# Nanobody mutations against a Heliobacteriaceae minor capsid protein

Target, a minor capsid protein from Heliobacteriaceae (possibly one domain of it): MKVMDLIQYLCNRVEAVYFANRFPPTGPDDCVVVTIFGGGPPDRNIRRPSFQVMVRSKHPAQAEQKAGEFLDMLHQKRGFQIGSEQVILCNAQNSAPLYAGTDENGRSFYSVNFSILLEVD

Starting nanobody, numbered sequentially along the chain: QWQLVESGGGLVQAGGSLRLSCTASGFTFRLYHMGWYRQTAGNEREWVAFISFAGSKVYADSVKGRFTISRDNAKNTVYLQMNSLKPEDTAVYYCAAFAVSNPDLQHWGQGTPVTVSS

Here is the predicted structure of the unmutated complex.
Amino acid sequence: MKVMDLIQYLCNRVEAVYFANRFPPTGPDDCVVVTIFGGGPPDRNIRRPSFQVMVRSKHPAQAEQKAGEFLDMLHQKRGFQIGSEQVILCNAQNSAPLYAGTDENGRSFYSVNFSILLEVD
Amino acid sequence: QWQLVESGGGLVQAGGSLRLSCTASGFTFRLYHMGWYRQTAGNEREWVAFISFAGSKVYADSVKGRFTISRDNAKNTVYLQMNSLKPEDTAVYYCAAFAVSNPDLQHWGQGTPVTVSS
Repeated sequence: MKVMDLIQYLCNRVEAVYFANRFPPTGPDDCVVVTIFGGGPPDRNIRRPSFQVMVRSKHPAQAEQKAGEFLDMLHQKRGFQIGSEQVILCNAQNSAPLYAGTDENGRSFYSVNFSILLEVD
Repeated sequence: QWQLVESGGGLVQAGGSLRLSCTASGFTFRLYHMGWYRQTAGNEREWVAFISFAGSKVYADSVKGRFTISRDNAKNTVYLQMNSLKPEDTAVYYCAAFAVSNPDLQHWGQGTPVTVSS
């Protein structure tokens, strides 16, 4: 699973400014970072990646609400594609967005984490 | 070599309108977010508007309802339509491009001055 394919899937469903892997050094206060992790071990043609959506906003309630939109959209979602890969199941790892701190510019962070079951050719 | 070239700035009366354009070259425009920033003398650059590579639009509170950002990927151009201009909108306006896949890769234009007279 490639991060740009995941971002393309997400940006069509949740309105936000998306970046891969890191927040920009300069740019909008309100944005979203997508990071893919290795997750669980492979099993033949099944892969178990995980990913995080980290939401940043100057408005704490807006950051929490936006993170909740990802949670609601993706938890227990079945039978969709990211790029050319078939997602069998996507589950949130937590029941609610996780508060992940505030930076020196007063921007609040909330994360949501997902486990994916992929079928690859 | 990449370039961002802003145009459309100038002098306008309060309540008037201007349309800024920014034409890009030297990078894959459709894979970049585009933004407009502005700066007054002695202050940091202030974010104005952002349009994602997929077309989602975000505005600073101070310009919502008055400014509209748009993009034309066929022309490698981003626009800022500025309506109901106020003297407080007087600034140098900068076009910026931000790579989705590499947030450290940013491109900035030279700026175009906008003056709103009362």

All structures and mutation effects here came from comparing computed models of the complex, and none was measured.

## Ala54Met + Pro103Tyr

Ala54Met in CDR2 with Pro103Tyr in CDR3 underperformed the starting design in silico, which remained the baseline. Met54 lay against target Cys11, as alanine had. Tyr103 kept the proline's contacts with target Phe19 and Pro24, but traded Arg22 for Pro25 and a hydrogen bond to Thr26. Binder His33 and Phe98 lost packing, suggesting that the added bulk shifted the fit.

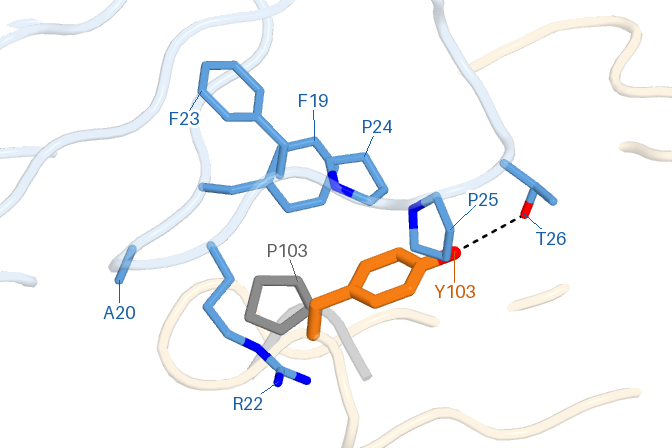
Pro103Tyr near target Phe19, Arg22, Pro24 and Thr26, with the old side chain in gray, the new one in orange and target residues in blue. These views use one predicted model apiece and draw its polar contacts as dashes; a bond that most other predictions lack is treated as absent in the text.

## Gln106Glu

Gln106Glu in CDR3 left the modelled interface about as good as the baseline and was not kept. Like glutamine, glutamate rested on target Pro25 and hydrogen-bonded to Thr26, including its backbone. Their similar shape and shared ability to accept hydrogen bonds probably explain the tolerance.

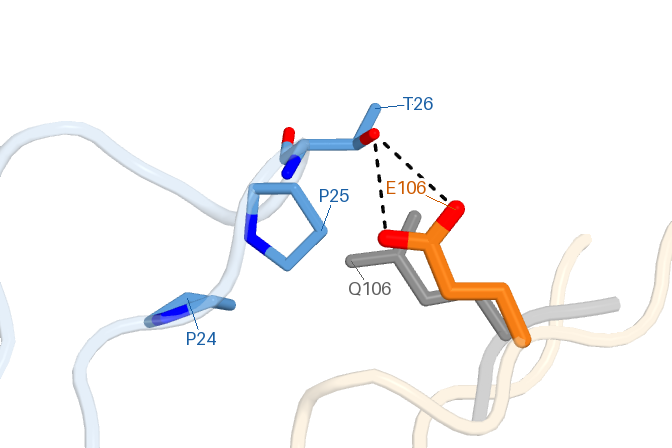
Gln106Glu beside target Pro24, Pro25 and Thr26.

## His33Tyr + Ala54Val

The calculation strongly disfavored His33Tyr + Ala54Val, and both were dropped. In the baseline, His33 of CDR1 packed against target Val17 and Phe19 and hydrogen-bonded to the Tyr18 backbone, while binder Ala54 met target Cys11. The mutant could not be placed reliably on the target. Tyrosine may have been too large for the site beside this strand, but valine could also have contributed.

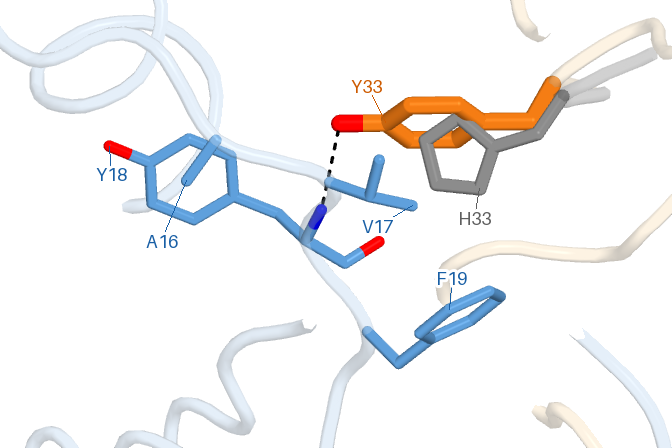
His33Tyr with target Ala16, Val17, Tyr18 and Phe19.

## Val58Leu + Ala99Val

The predicted effect of Val58Leu + Ala99Val was negative, so the baseline stood. In CDR2, Val58 had only grazed target Val17, whereas leucine packed against Val17, Pro28 and Asp30. CDR3 position 99 stayed at the fringe of target Phe19. Losses elsewhere may have outweighed the gain: binder Phe98 lost its packing on target Phe19 and Gly27, and binder Gln106 its bond to the target Thr26 backbone.

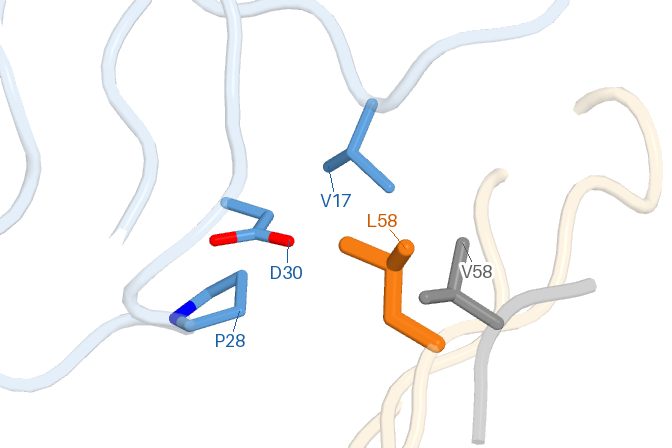
Val58Leu with target Val17, Pro28 and Asp30.

## Ser56Ala + Phe98His

With Ser56Ala + Phe98His, the modelled interface improved greatly, and this mutant became the baseline. Ala56 in CDR2 touched target Glu15, as serine had. In CDR3, Phe98 had packed against target Phe19 and Gly27, while histidine only brushed Phe19 and Thr26.

Binder framework residue Tyr37 gained packing on target Thr26 and hydrogen bonds to Thr26 and the Gly27 backbone, although binder Gln106 lost its backbone bond. A smaller, more polar ring at 98 may have let this target loop settle against Tyr37, but neither mutation was tested alone.

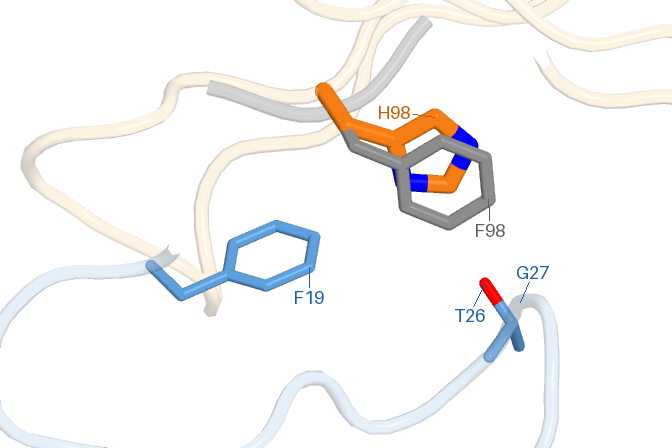
Phe98His with target Phe19, Thr26 and Gly27.

## His33Met + Val58Tyr

His33Met + Val58Tyr underperformed the baseline by a wide margin in silico and was discarded. No dependable binding arrangement emerged, so the new contacts were unknown. Methionine cannot reproduce the histidine's hydrogen bond to the target Tyr18 backbone, and tyrosine might have crowded target Val17 and Pro28, which Val58 had only skimmed. Either could account for the result.

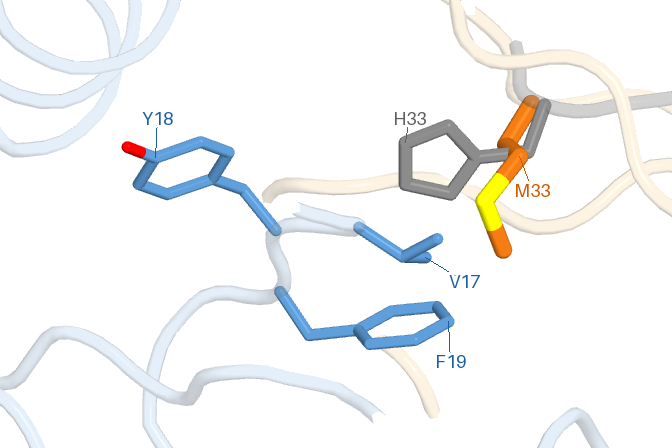
His33Met with target Val17, Tyr18 and Phe19.

## Ser52Met

The modelled interface deteriorated with Ser52Met in CDR2, so serine stayed. It had made only glancing contact with target Ala16 and Val17, while methionine packed against Val17. Despite some gains elsewhere, binder His33 lost target Val17, binder Ala54 lost target Cys11, and binder Tyr37 lost its hydrogen bond to target Thr26. The longer side chain seems to have displaced useful interactions.

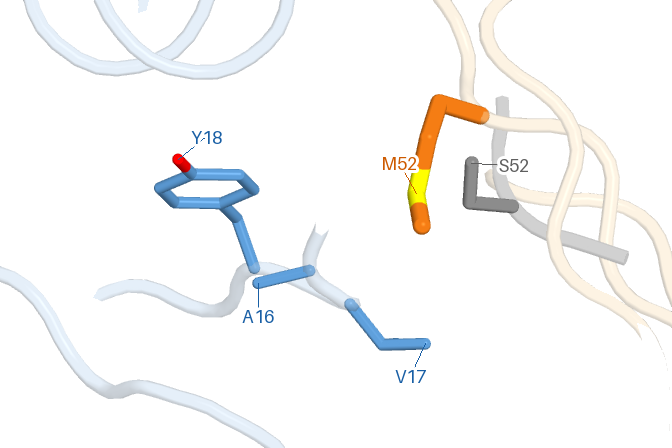
Ser52Met with target Ala16, Val17 and Tyr18.

## His33Asn + Gln106Arg

His33Asn + Gln106Arg was roughly neutral in the calculation and was not adopted. Asn33 gave up target Val17 but preserved the Phe19 contact and the hydrogen bond to the Tyr18 backbone, suggesting that a compact, neutral polar group can stand in for histidine. Arg106 still hydrogen-bonded to target Thr26 but no longer rested on Pro25.

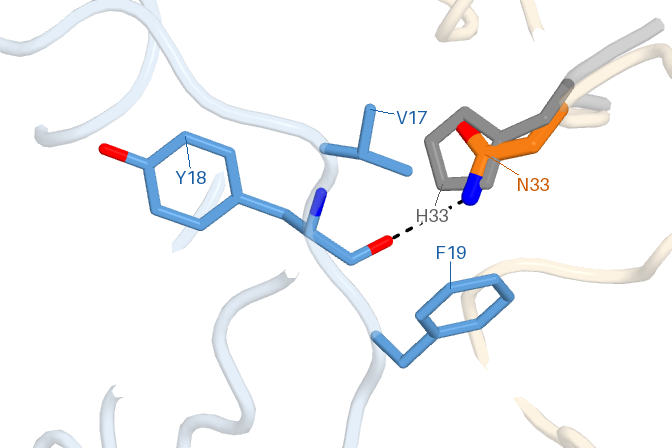
His33Asn with target Val17, Tyr18 and Phe19.

## Ala99Asp + Gln106Glu

Ala99Asp + Gln106Glu made little predicted difference, leaving the baseline in place. Like alanine, Asp99 hardly reached target Phe19, which may be why a charge was tolerated there. Glu106 retained the glutamine's contacts and added packing against target Thr26, with no net benefit for the pair.

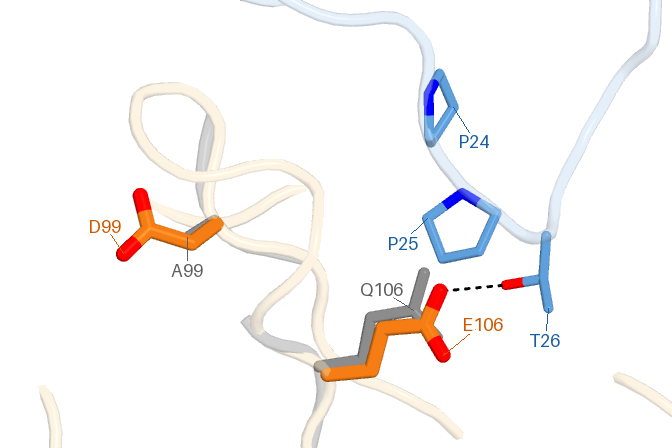
Ala99Asp + Gln106Glu with target Pro24, Pro25 and Thr26.

## His33Asp + Ala54Met

His33Asp + Ala54Met had a large negative predicted effect and was dropped. Asp33 lost the hydrogen bond to the target Tyr18 backbone and only skirted Val17 through Phe19. A carboxylate cannot donate a hydrogen bond as histidine and asparagine can, which may matter here. Met54 stayed on target Cys11 but could share the blame, as binder Phe53, Ala56 and Val100 lost contact with target Cys11, Glu15 and Ile7, respectively.

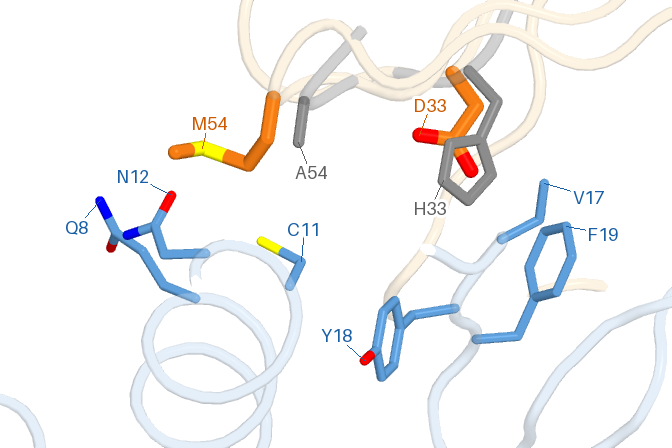
His33Asp + Ala54Met with target Cys11, Val17, Tyr18 and Phe19.

## His98Phe + Gln106Glu

With His98Phe + Gln106Glu, the modelled interface deteriorated sharply, and the baseline was retained. Phe98 pressed on target Thr26, which histidine had only brushed, and Glu106 added packing and a backbone hydrogen bond there. Binder Tyr37 lost its packing and hydrogen bond with Thr26, and binder Trp47 lost target Gly27. Since Glu106 had been tolerated earlier, the likelier cause was phenylalanine keeping this loop from the framework.

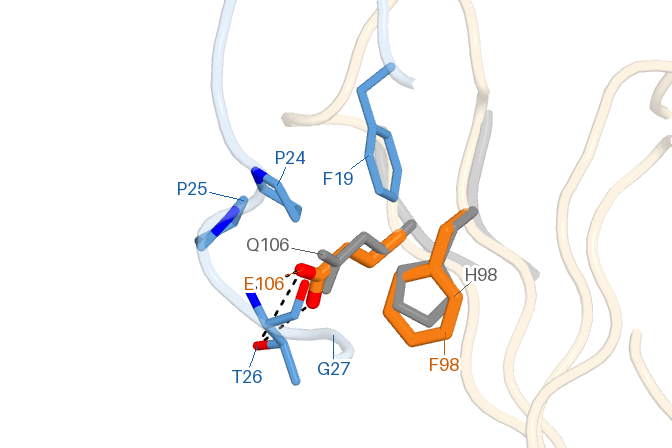
His98Phe + Gln106Glu with target Phe19 and Pro24 through Gly27.

## Gln106Arg

On its own, Gln106Arg was disfavored by the calculation and was not kept. Arginine lay against target Pro25 and hydrogen-bonded to Thr26 just as glutamine had. The contacts explained neither the decline nor why the earlier pairing with His33Asn had been neutral.

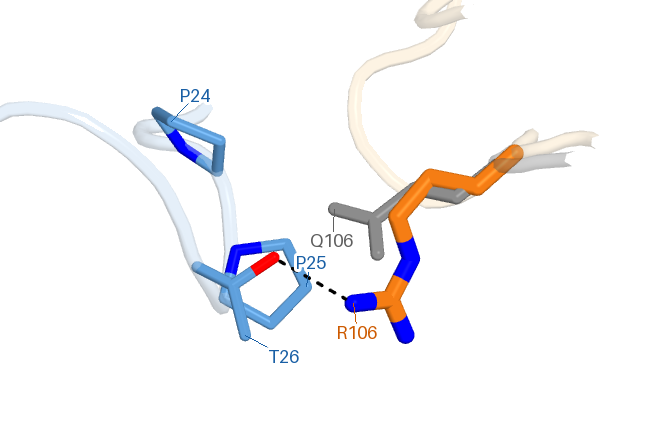
Gln106Arg with target Pro24, Pro25 and Thr26.

## Pro103Met

Pro103Met heavily underperformed the baseline in silico, so proline stayed. Methionine kept target Arg22 and Pro24 and reached Phe23 and Pro25, but left Phe19. Tyrosine at this position had kept Phe19 in a mutant that also underperformed, so proline's compact shape and its restraint on the CDR3 backbone may matter more than any single contact.

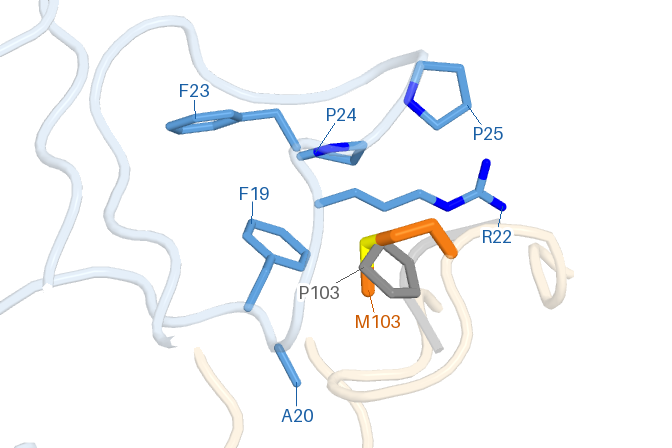
Pro103Met with target Phe19 and Arg22 through Pro25.

## Ser101Glu + Gln106Glu

The predicted effect of Ser101Glu + Gln106Glu was positive, and both entered the baseline. In CDR3, Ser101 had touched target Met4, and the longer glutamate extended to Val3 on the same helix. Glu106 added packing on target Thr26 and a hydrogen bond to its backbone. The earlier neutral results with Glu106 hint at a contribution from Glu101, though that mutation was never isolated.

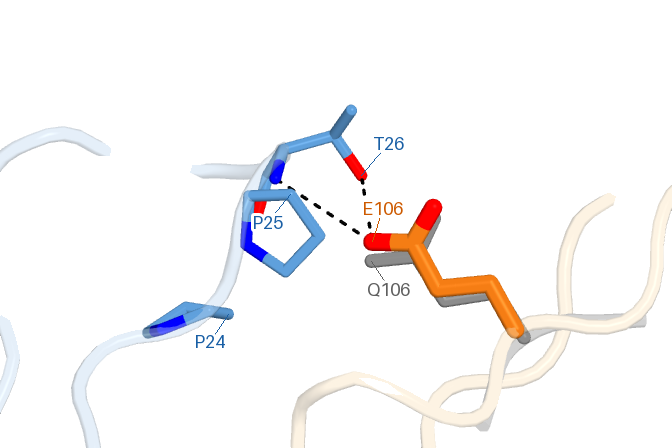
Gln106Glu with target Pro24, Pro25 and Thr26.

## Gly55Asp + Asn102Asp

The calculation was about indifferent to Gly55Asp + Asn102Asp, and neither was carried forward. CDR2 position 55 had no consistent target contact before or after. Asn102 in CDR3 also had none in this baseline, whereas aspartate formed a salt bridge with target Arg22. Binder Asp104 already paired with that arginine, so another acid may have had little to add.

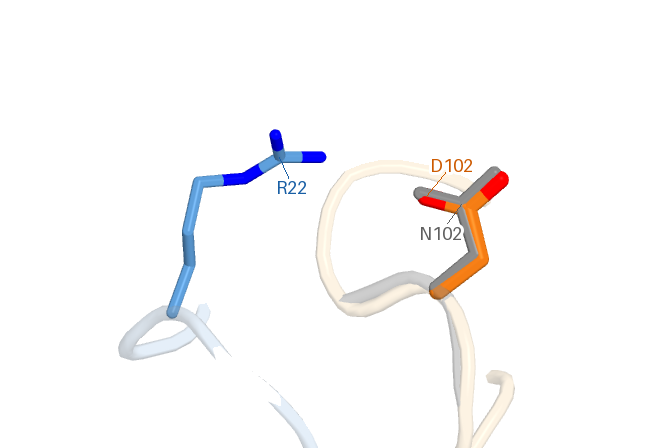
Asn102Asp with target Arg22.

## Ala54Leu + Glu106Leu

Ala54Leu + Glu106Leu was strongly disfavored by the calculation and was discarded. Leu54 reached only target Cys11, as alanine had. Leu106 barely met target Pro25 and Thr26 and could not make the glutamate's hydrogen bonds, and binder Tyr37 also lost its bond to Thr26. Disruption of this polar network is a plausible cause, although bulk at 54 may have added to it.

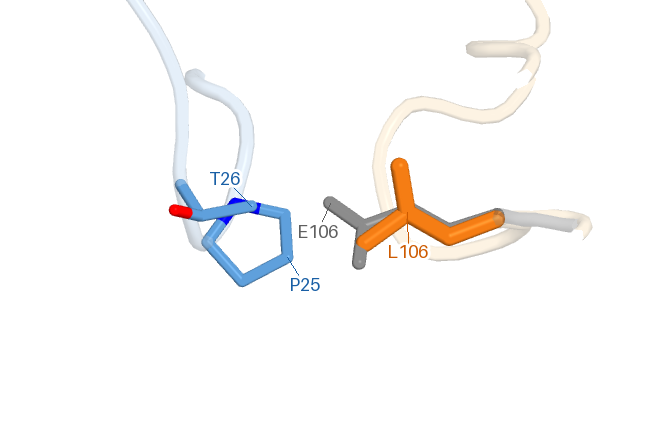
Glu106Leu with target Pro25 and Thr26.

## Ala56Tyr

Ala56Tyr outperformed the baseline in silico and was kept. Alanine had touched only target Glu15, whereas tyrosine spread across Glu15, Ala16 and Val17. Binder His98 gained packing on target Phe19, while binder Ala54 lost target Cys11. The broad ring probably helped by covering the stretch where the target's loop enters the strand.

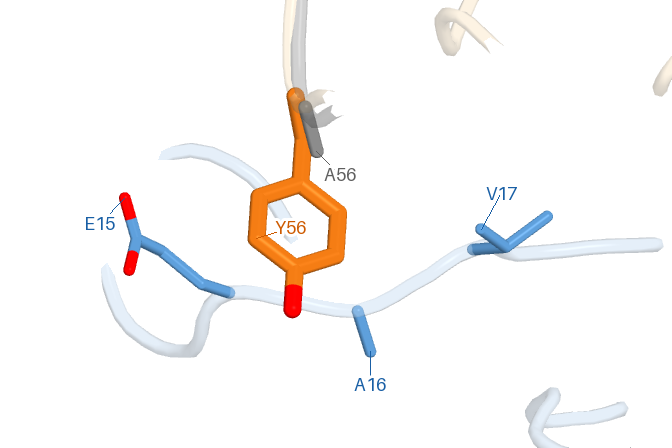
Ala56Tyr with target Glu15, Ala16 and Val17.

## Ser56Tyr + Phe98His + Ser101Glu + Gln106Glu

The best design overall carried Ser56Tyr + Phe98His + Ser101Glu + Gln106Glu. It far outperformed the starting nanobody in silico, and its interface was predicted with confidence.

Final sequence: QWQLVESGGGLVQAGGSLRLSCTASGFTFRLYHMGWYRQTAGNEREWVAFISFAGYKVYADSVKGRFTISRDNAKNTVYLQMNSLKPEDTAVYYCAAHAVENPDLEHWGQGTPVTVSS

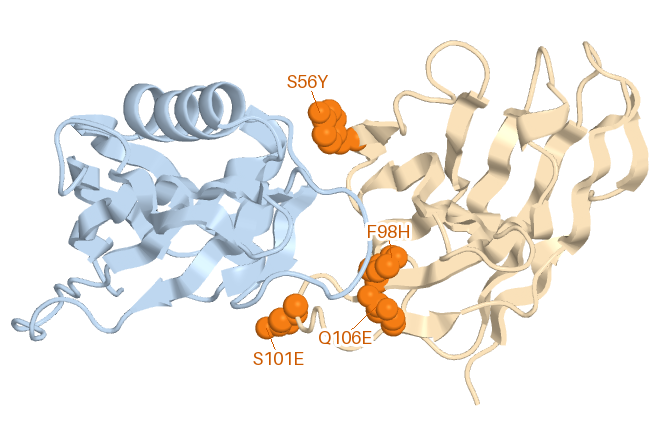
The whole final complex, with the target in pale blue, the binder in pale orange and the side chains that differ from the start as orange spheres.

## What the predictions favor against this target

Along the target's Val17 to Ala20 strand, the predictions favored backbone hydrogen bonds surrounded by packing. Binder position 33 appeared to need a compact hydrogen-bond donor, histidine or perhaps asparagine, and tyrosine was preferred to alanine at 56. Binder Phe50 covered target Val17 and Phe19, binder Val100 paired with the target Ala20 backbone, and binder Phe53, Val100 and Glu101 met the target helix. Phe50, Phe53 and Val100 were never varied.

At the target's Arg22 to Pro28 loop, the best models had proline at binder position 103, a salt bridge from binder Asp104, and polar partners around target Thr26. These were binder Tyr37 and glutamate or glutamine at 106, with histidine at 98 apparently leaving the loop room to approach.

The predictions argued against methionine at 52, replacing Pro103, phenylalanine at 98, and arginine or leucine at 106. Mutants with tyrosine, methionine or aspartate at 33, or larger residues at 54 or 58, also underperformed, although these, like Phe98 and Leu106, were only assessed in pairs. Extra contacts from a bulkier side chain generally did not pay when the interactions around target Phe19 and Thr26 suffered.